Researcher: The binder covers a mostly helical face of the sulfurtransferase TusA from Gammaproteobacteria, where hydrophobic side chains lie among charged and polar ones.

The target is MPDRILDASGLHCPMPLLKTKLELNGMSPGQELEVIATDAGSARDIPAFLKLSSHELMSSSEADGCYHFVIRCGQR

The starting nanobody is QVQLVETGGGLVQPGGSLRLSCTASGFTIPPIYMTWYRQAPGKQRELVAVIRVSGDSTNYTDSVRGRFTISRDNTKNMVYLQMNSLKPEDTAVYYCNVVPDDSWGQGTQVTVSS

Predicted complex (target, then binder):
Amino acid sequence: MPDRILDASGLHCPMPLLKTKLELNGMSPGQELEVIATDAGSARDIPAFLKLSSHELMSSSEADGCYHFVIRCGQR
Amino acid sequence: QVQLVETGGGLVQPGGSLRLSCTASGFTIPPIYMTWYRQAPGKQRELVAVIRVSGDSTNYTDSVRGRFTISRDNTKNMVYLQMNSLKPEDTAVYYCNVVPDDSWGQGTQVTVSS
């Protein structure tokens, strides 16, 4: 179970990424965030941001036009 | 170390205008986006506006669209927020931030009151 769920559906790039970054900023290391987005640009943006961060992408999936990410909050 | 310095806040009457500035320095990773957030007393920090460093595309949260304009100066690593038609609900501390960095500055207070 994720510690938080961010529903960013209906938002266009880069808004889902920016909301994800802000949410993680308010979380503790080891906590998990699920992000839901419907923008295809987010399928690239969010993983690319995570590679530059201390956060870890735990899973990534797509079903019915929705992209789901589970992210573990890293060290600050 | 990334340093972010916000300036330009102040007290203004409803319907007035302010222009915020942010100087960003000390990057170890080149910025991809430059952003403005705001935090009203007792509320969560929220996204206001974003500009992409390459190509200058912009986006805004719905509550400020048409009233606020984000812009930047490439030569000085500065980002601006022009705020027009200000309303009492715009009262907040405004923060700039950059992607992918995770640092925050002190912010600049904007107060809209008659």

Modeller: Every structure and outcome here is computed, and none is measured. Numbering is sequential along each chain, not an antibody scheme. Replacements are always in the binder, and each candidate faces the baseline, the best design so far.

Researcher: Y33 in CDR1 packs against target P14 and L17, and D102 in CDR3 hydrogen-bonds to target N25. Do Y33->I and D102->T compromise binding?

Modeller: Yes, severely, as predicted. No reliable pose emerges, and either replacement could be responsible.

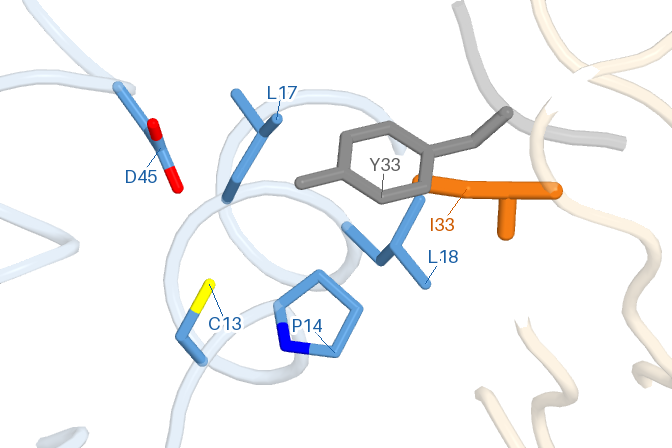
Y33->I beside target P14, L17 and D45, with the old side chain gray, the new one orange and target residues blue. Dashes in these pictures mark polar contacts in a single prediction; the discussion ignores those that don't recur across predictions.

Researcher: P100 in CDR3 rests on target F49 and L52. Pairing P100->R with Y33->D: gain, loss or wash?

Modeller: A large predicted loss, with no dependable pose. Both put charge against hydrophobic surface, which is probably costly.

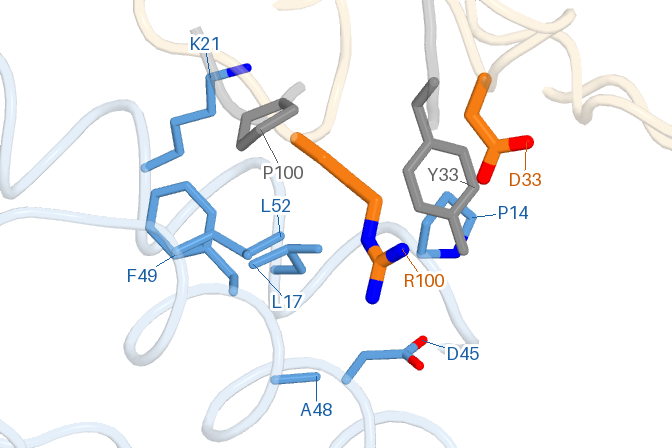
P100->R and Y33->D near target P14, L17, F49 and L52.

Researcher: I29 in CDR1 grazes target L52, and N59 in CDR2 contacts target M15. Tell me whether I29->F with N59->Y binds better or worse.

Modeller: Better, by prediction, so this becomes the baseline. F29 packs on target L52, and Y59 covers P14 as well as M15. Binder I32 gains target A48, F49 and L52, while framework T35 and Y37 lose contacts. The rings plausibly cover more hydrophobic surface, though neither earns sole credit.

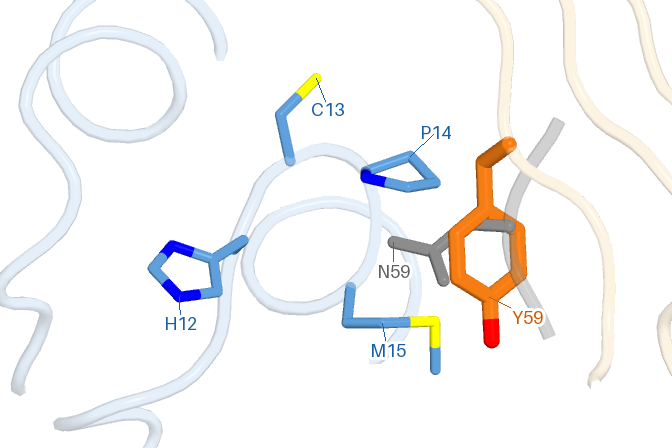
N59->Y beside target P14 and M15.

Researcher: Y33 now touches target C13, P14, L17, L18 and D45, hydrogen-bonding to the last. Does Y33->F, with the reversal Y59->N, weaken binding?

Modeller: Yes, the predicted drop is large, and the pose is uncertain. Phenylalanine lacks the hydroxyl for that bond, but removing Y59 confounds the comparison.

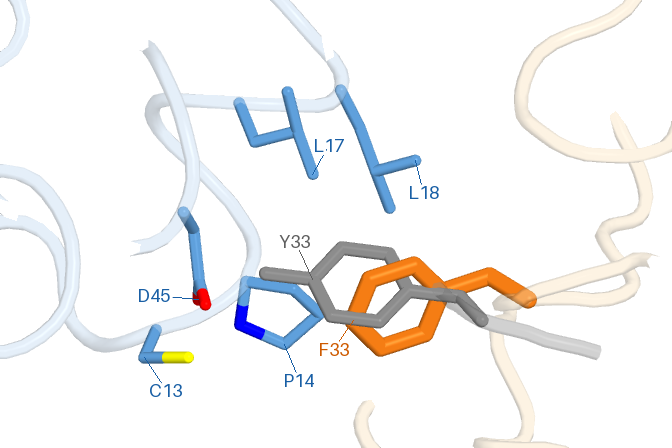
Y33->F among target C13, P14, L17, L18 and D45.

Researcher: Y33->D alone, at that same spot: gain, loss or wash?

Modeller: A heavy computed loss, with no trustworthy pose. Aspartate likely forfeits the ring's packing and repels target D45.

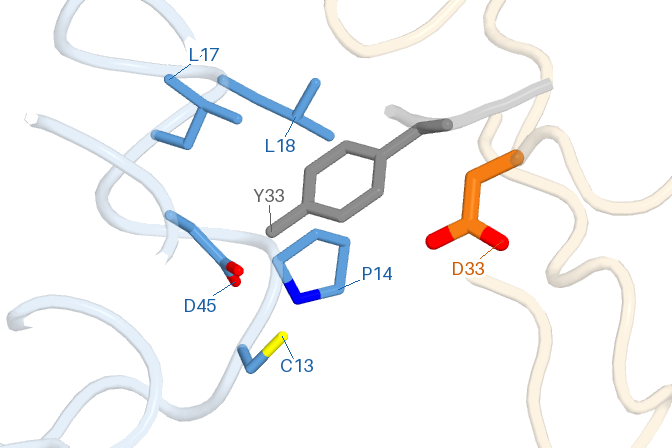
Y33->D near target L17 and D45.

Researcher: Y33->W and Y59->I change both tyrosines touching target P14. Better or worse?

Modeller: Far worse in prediction, without a settled pose. Hydrophobic bulk alone apparently cannot substitute for this pair.

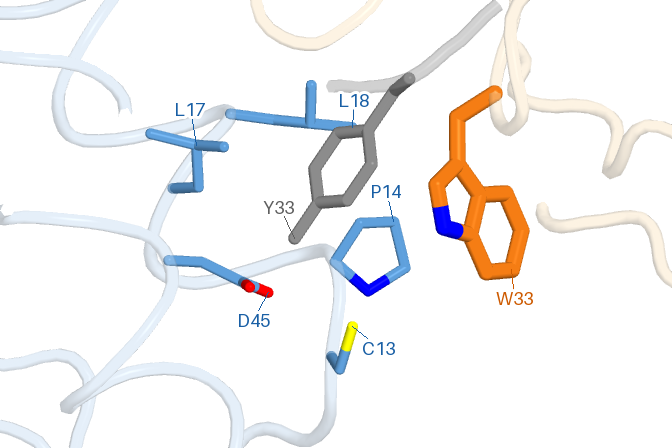
Y33->W beside target P14, L18 and D45.

Researcher: P30 in CDR1 brushes target L52. D102 has a salt bridge to target K21 besides its N25 bond. Do P30->G and D102->M hurt?

Modeller: Yes, predicted binding falls sharply. G30 still brushes L52, M102 only skims K21 and N25, and binder I32 loses L52. The missing polar bonds or a looser CDR1 could explain it.

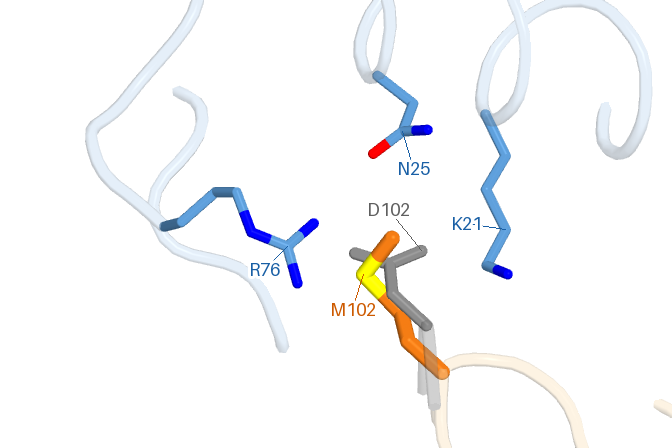
D102->M near target K21 and N25.

Researcher: F29 and P100 both pack on target L52. F29->S with P100->I: gain, loss or wash?

Modeller: A large modelled loss, with no credible pose. Losing both rings may undo the packing around L52.

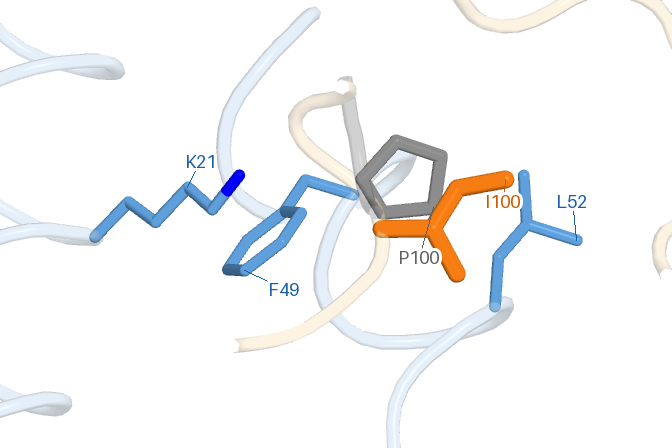
P100->I beside target F49 and L52.

Researcher: I32 in CDR1 contacts target A48, F49 and L52, while Y59 covers P14 and M15. Is I32->L with Y59->D better or worse?

Modeller: Much worse, as computed, and the pose is unresolved. Charge on a hydrophobic patch is suspect, but leucine's different branching may matter too.

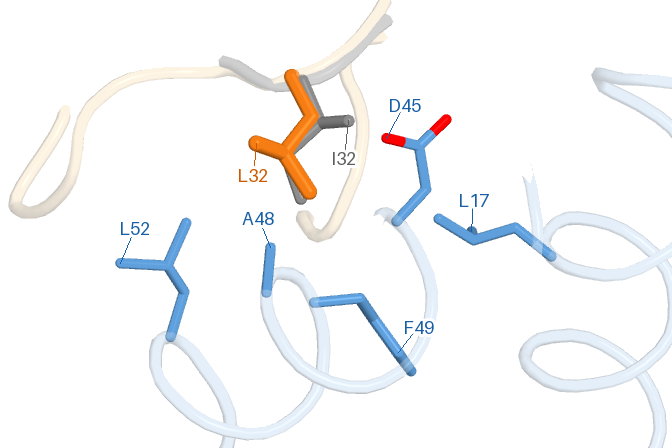
I32->L, laid onto the baseline pose, near target A48, F49 and L52.

Researcher: Do Y59->I, at target P14 and M15, and P100->Y, at target F49 and L52, compromise binding?

Modeller: Yes, greatly, in the model. I59 keeps only M15, while Y100 contacts L17, F49 and D45, with a hydrogen bond to D45. The binder shifts, gaining framework contacts but losing F29's hold on L52 and I32's on A48 and F49. The new contacts seem a poor trade for CDR1 packing.

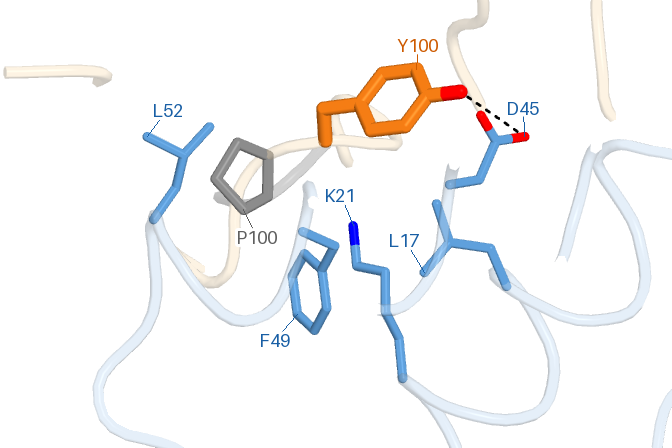
P100->Y among target L17, D45, F49 and L52.

Researcher: P100->A alone, against target F49 and L52: gain, loss or wash?

Modeller: A large predicted loss, leaving no reliable pose. Proline itself matters, probably because it both packs there and restrains CDR3.

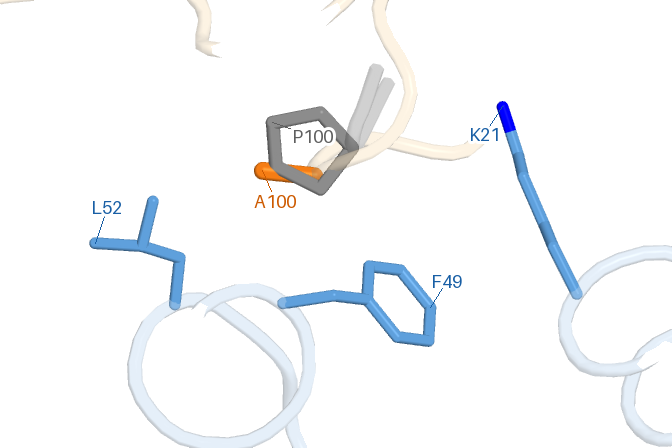
P100->A beside target F49 and L52.

Researcher: Binder R52 in CDR2 forms a salt bridge with target D45, though it lies near the like-charged R44. P30 grazes target L52. Is P30->I with R52->I better or worse?

Modeller: Predicted binding is far worse, with no convincing pose. Losing the salt bridge may outweigh any relief from repulsion, although P30 changes too.

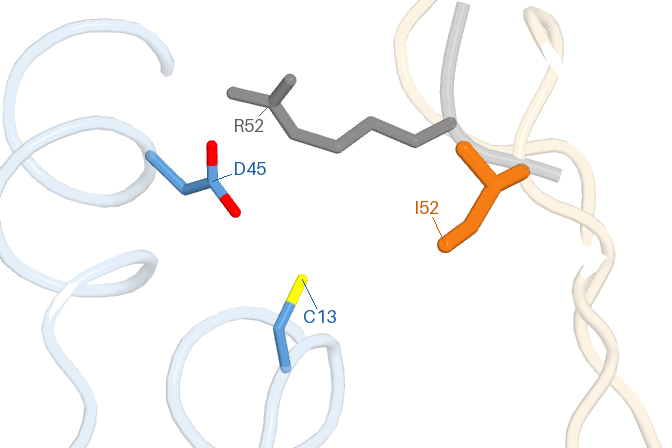
R52->I near target C13 and D45.

Researcher: F29 rests on target L52, and N97 in CDR3 hardly reaches target K21. Do F29->Y and N97->D weaken binding?

Modeller: Yes, the prediction is worse. Y29 keeps L52 and D97 forms a salt bridge with K21, but the binder shifts toward framework contacts and I32 loses A48, F49 and L52. That packing may be worth more than the added bridge.

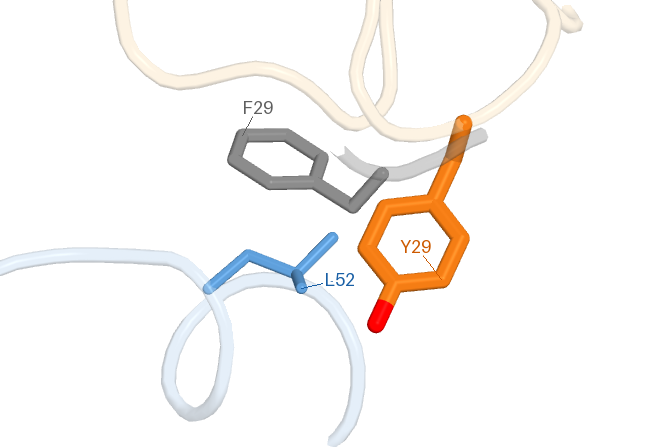
F29->Y beside target L52.

Researcher: F29->G and P100->V alter two residues on target L52, the second also touching F49. Gain, loss or wash?

Modeller: A computed loss. G29 scarcely reaches L52, and V100 keeps L52 but loses F49. Binder V99 gains packing on target L17 and a backbone bond to K21, apparently too little to compensate.

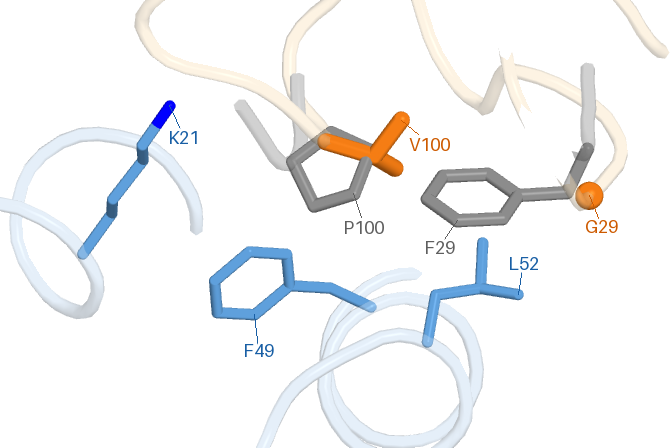
P100->V and F29->G near target F49 and L52.

Researcher: F29 contacts target L52, and D102 binds target K21 and N25. Is F29->L with D102->G better or worse?

Modeller: Worse, by prediction. L29 retains L52 and binder P30 joins it, but G102 makes no lasting contact and binder D101 loses its backbone bond to K21. The lost polar bonds are the likelier cause.

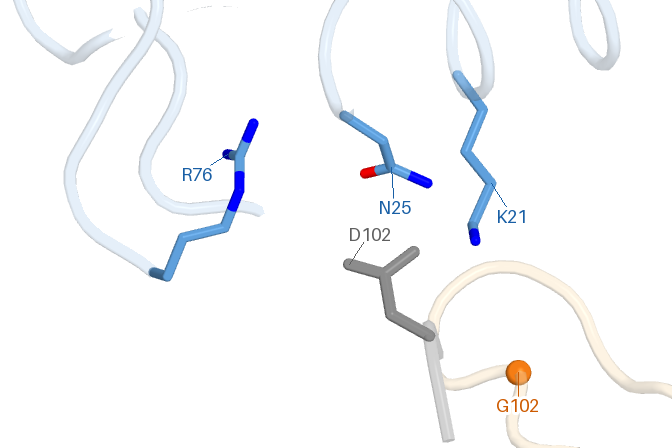
D102->G near target K21 and N25.

Researcher: Does Y33->M compromise binding, given the tyrosine's reach across target C13, P14, L17, L18 and D45?

Modeller: Yes, predicted binding drops steeply. M33 keeps P14, L17 and D45 but loses C13, L18 and the hydrogen bond, while binder D102 loses its bond to N25. The site seems to need a ring and a hydroxyl together.

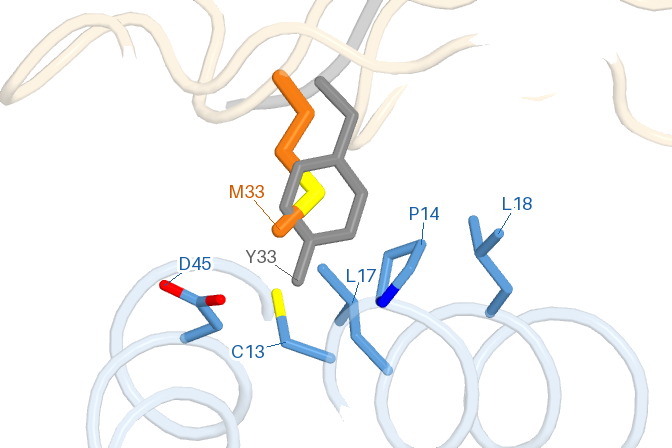
Y33->M among target C13, P14, L17, L18 and D45.

Researcher: In CDR3, D101 bonds to target K21 through its backbone, and D102 engages K21 and N25. D101->N with D102->N: gain, loss or wash?

Modeller: A predicted gain, and the new baseline. N101 keeps the backbone bond, and N102 hydrogen-bonds to both K21 and N25, so the salt bridge is dispensable. Neutral amides may cost less to pull out of water, though the two effects cannot be separated.

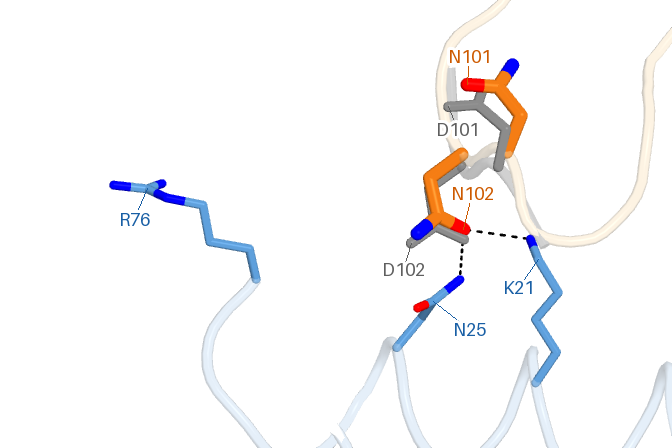
D102->N and D101->N near target K21 and N25.

Researcher: G55 in CDR2 has no persistent target contact. Does G55->D leave binding better or worse?

Modeller: Better, as modelled, and it is kept. D55 has no persistent contact either, but binder R52 gains a hydrogen bond to the backbone of target G41. Aspartate may steady the loop or orient that arginine, although direct contacts don't explain the gain.

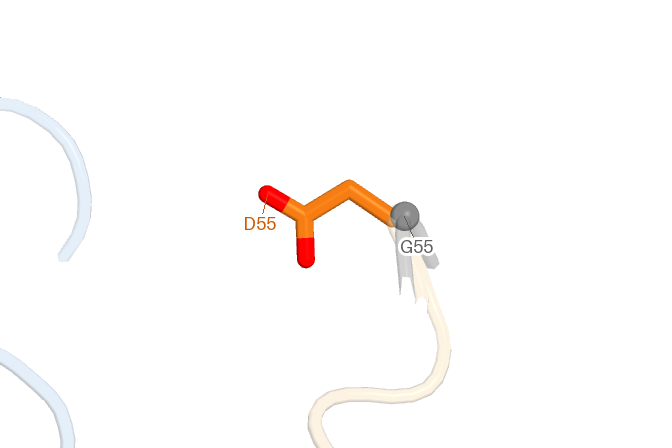
G55->D, with no target residue close enough to be drawn.

Researcher: Which design is best overall?

Modeller: That one, carrying I29->F, G55->D, N59->Y, D101->N and D102->N. Its interface is confidently modelled, and its predicted binding is far better than the start's.

Its sequence is QVQLVETGGGLVQPGGSLRLSCTASGFTFPPIYMTWYRQAPGKQRELVAVIRVSDDSTYYTDSVRGRFTISRDNTKNMVYLQMNSLKPEDTAVYYCNVVPNNSWGQGTQVTVSS

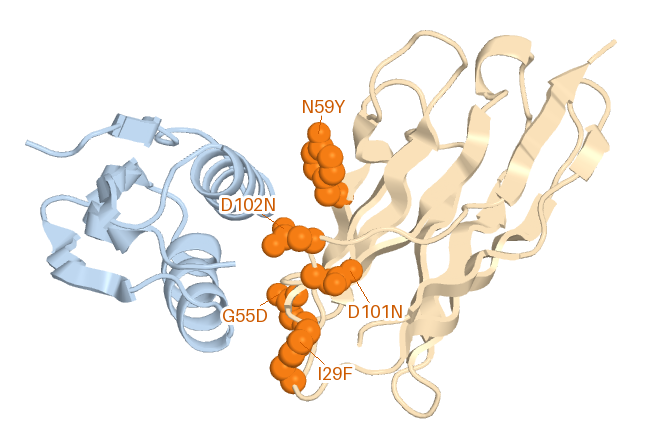
The final complex, with the target pale blue, the binder pale orange and side chains differing from the start as orange spheres.

Researcher: What does this target want from a binder?

Modeller: The predictions favor keeping Y33, whose ring packs from target C13 to L18 while it hydrogen-bonds to D45, and P100 against F49 and L52. Single replacements support both most directly. They also favor hydrophobic F29 and I32 around target L52, aromatic Y59 over P14 and M15, and positive R52 against D45, though those positions change only in pairs. Target K21 and N25 suit the neutral hydrogen bonding of binder N101 and N102, and D55 seems to help indirectly. Avoid charge on the hydrophobic patches, side chains at binder position 102 that cannot hydrogen-bond, and new contacts that come at the expense of CDR1 packing.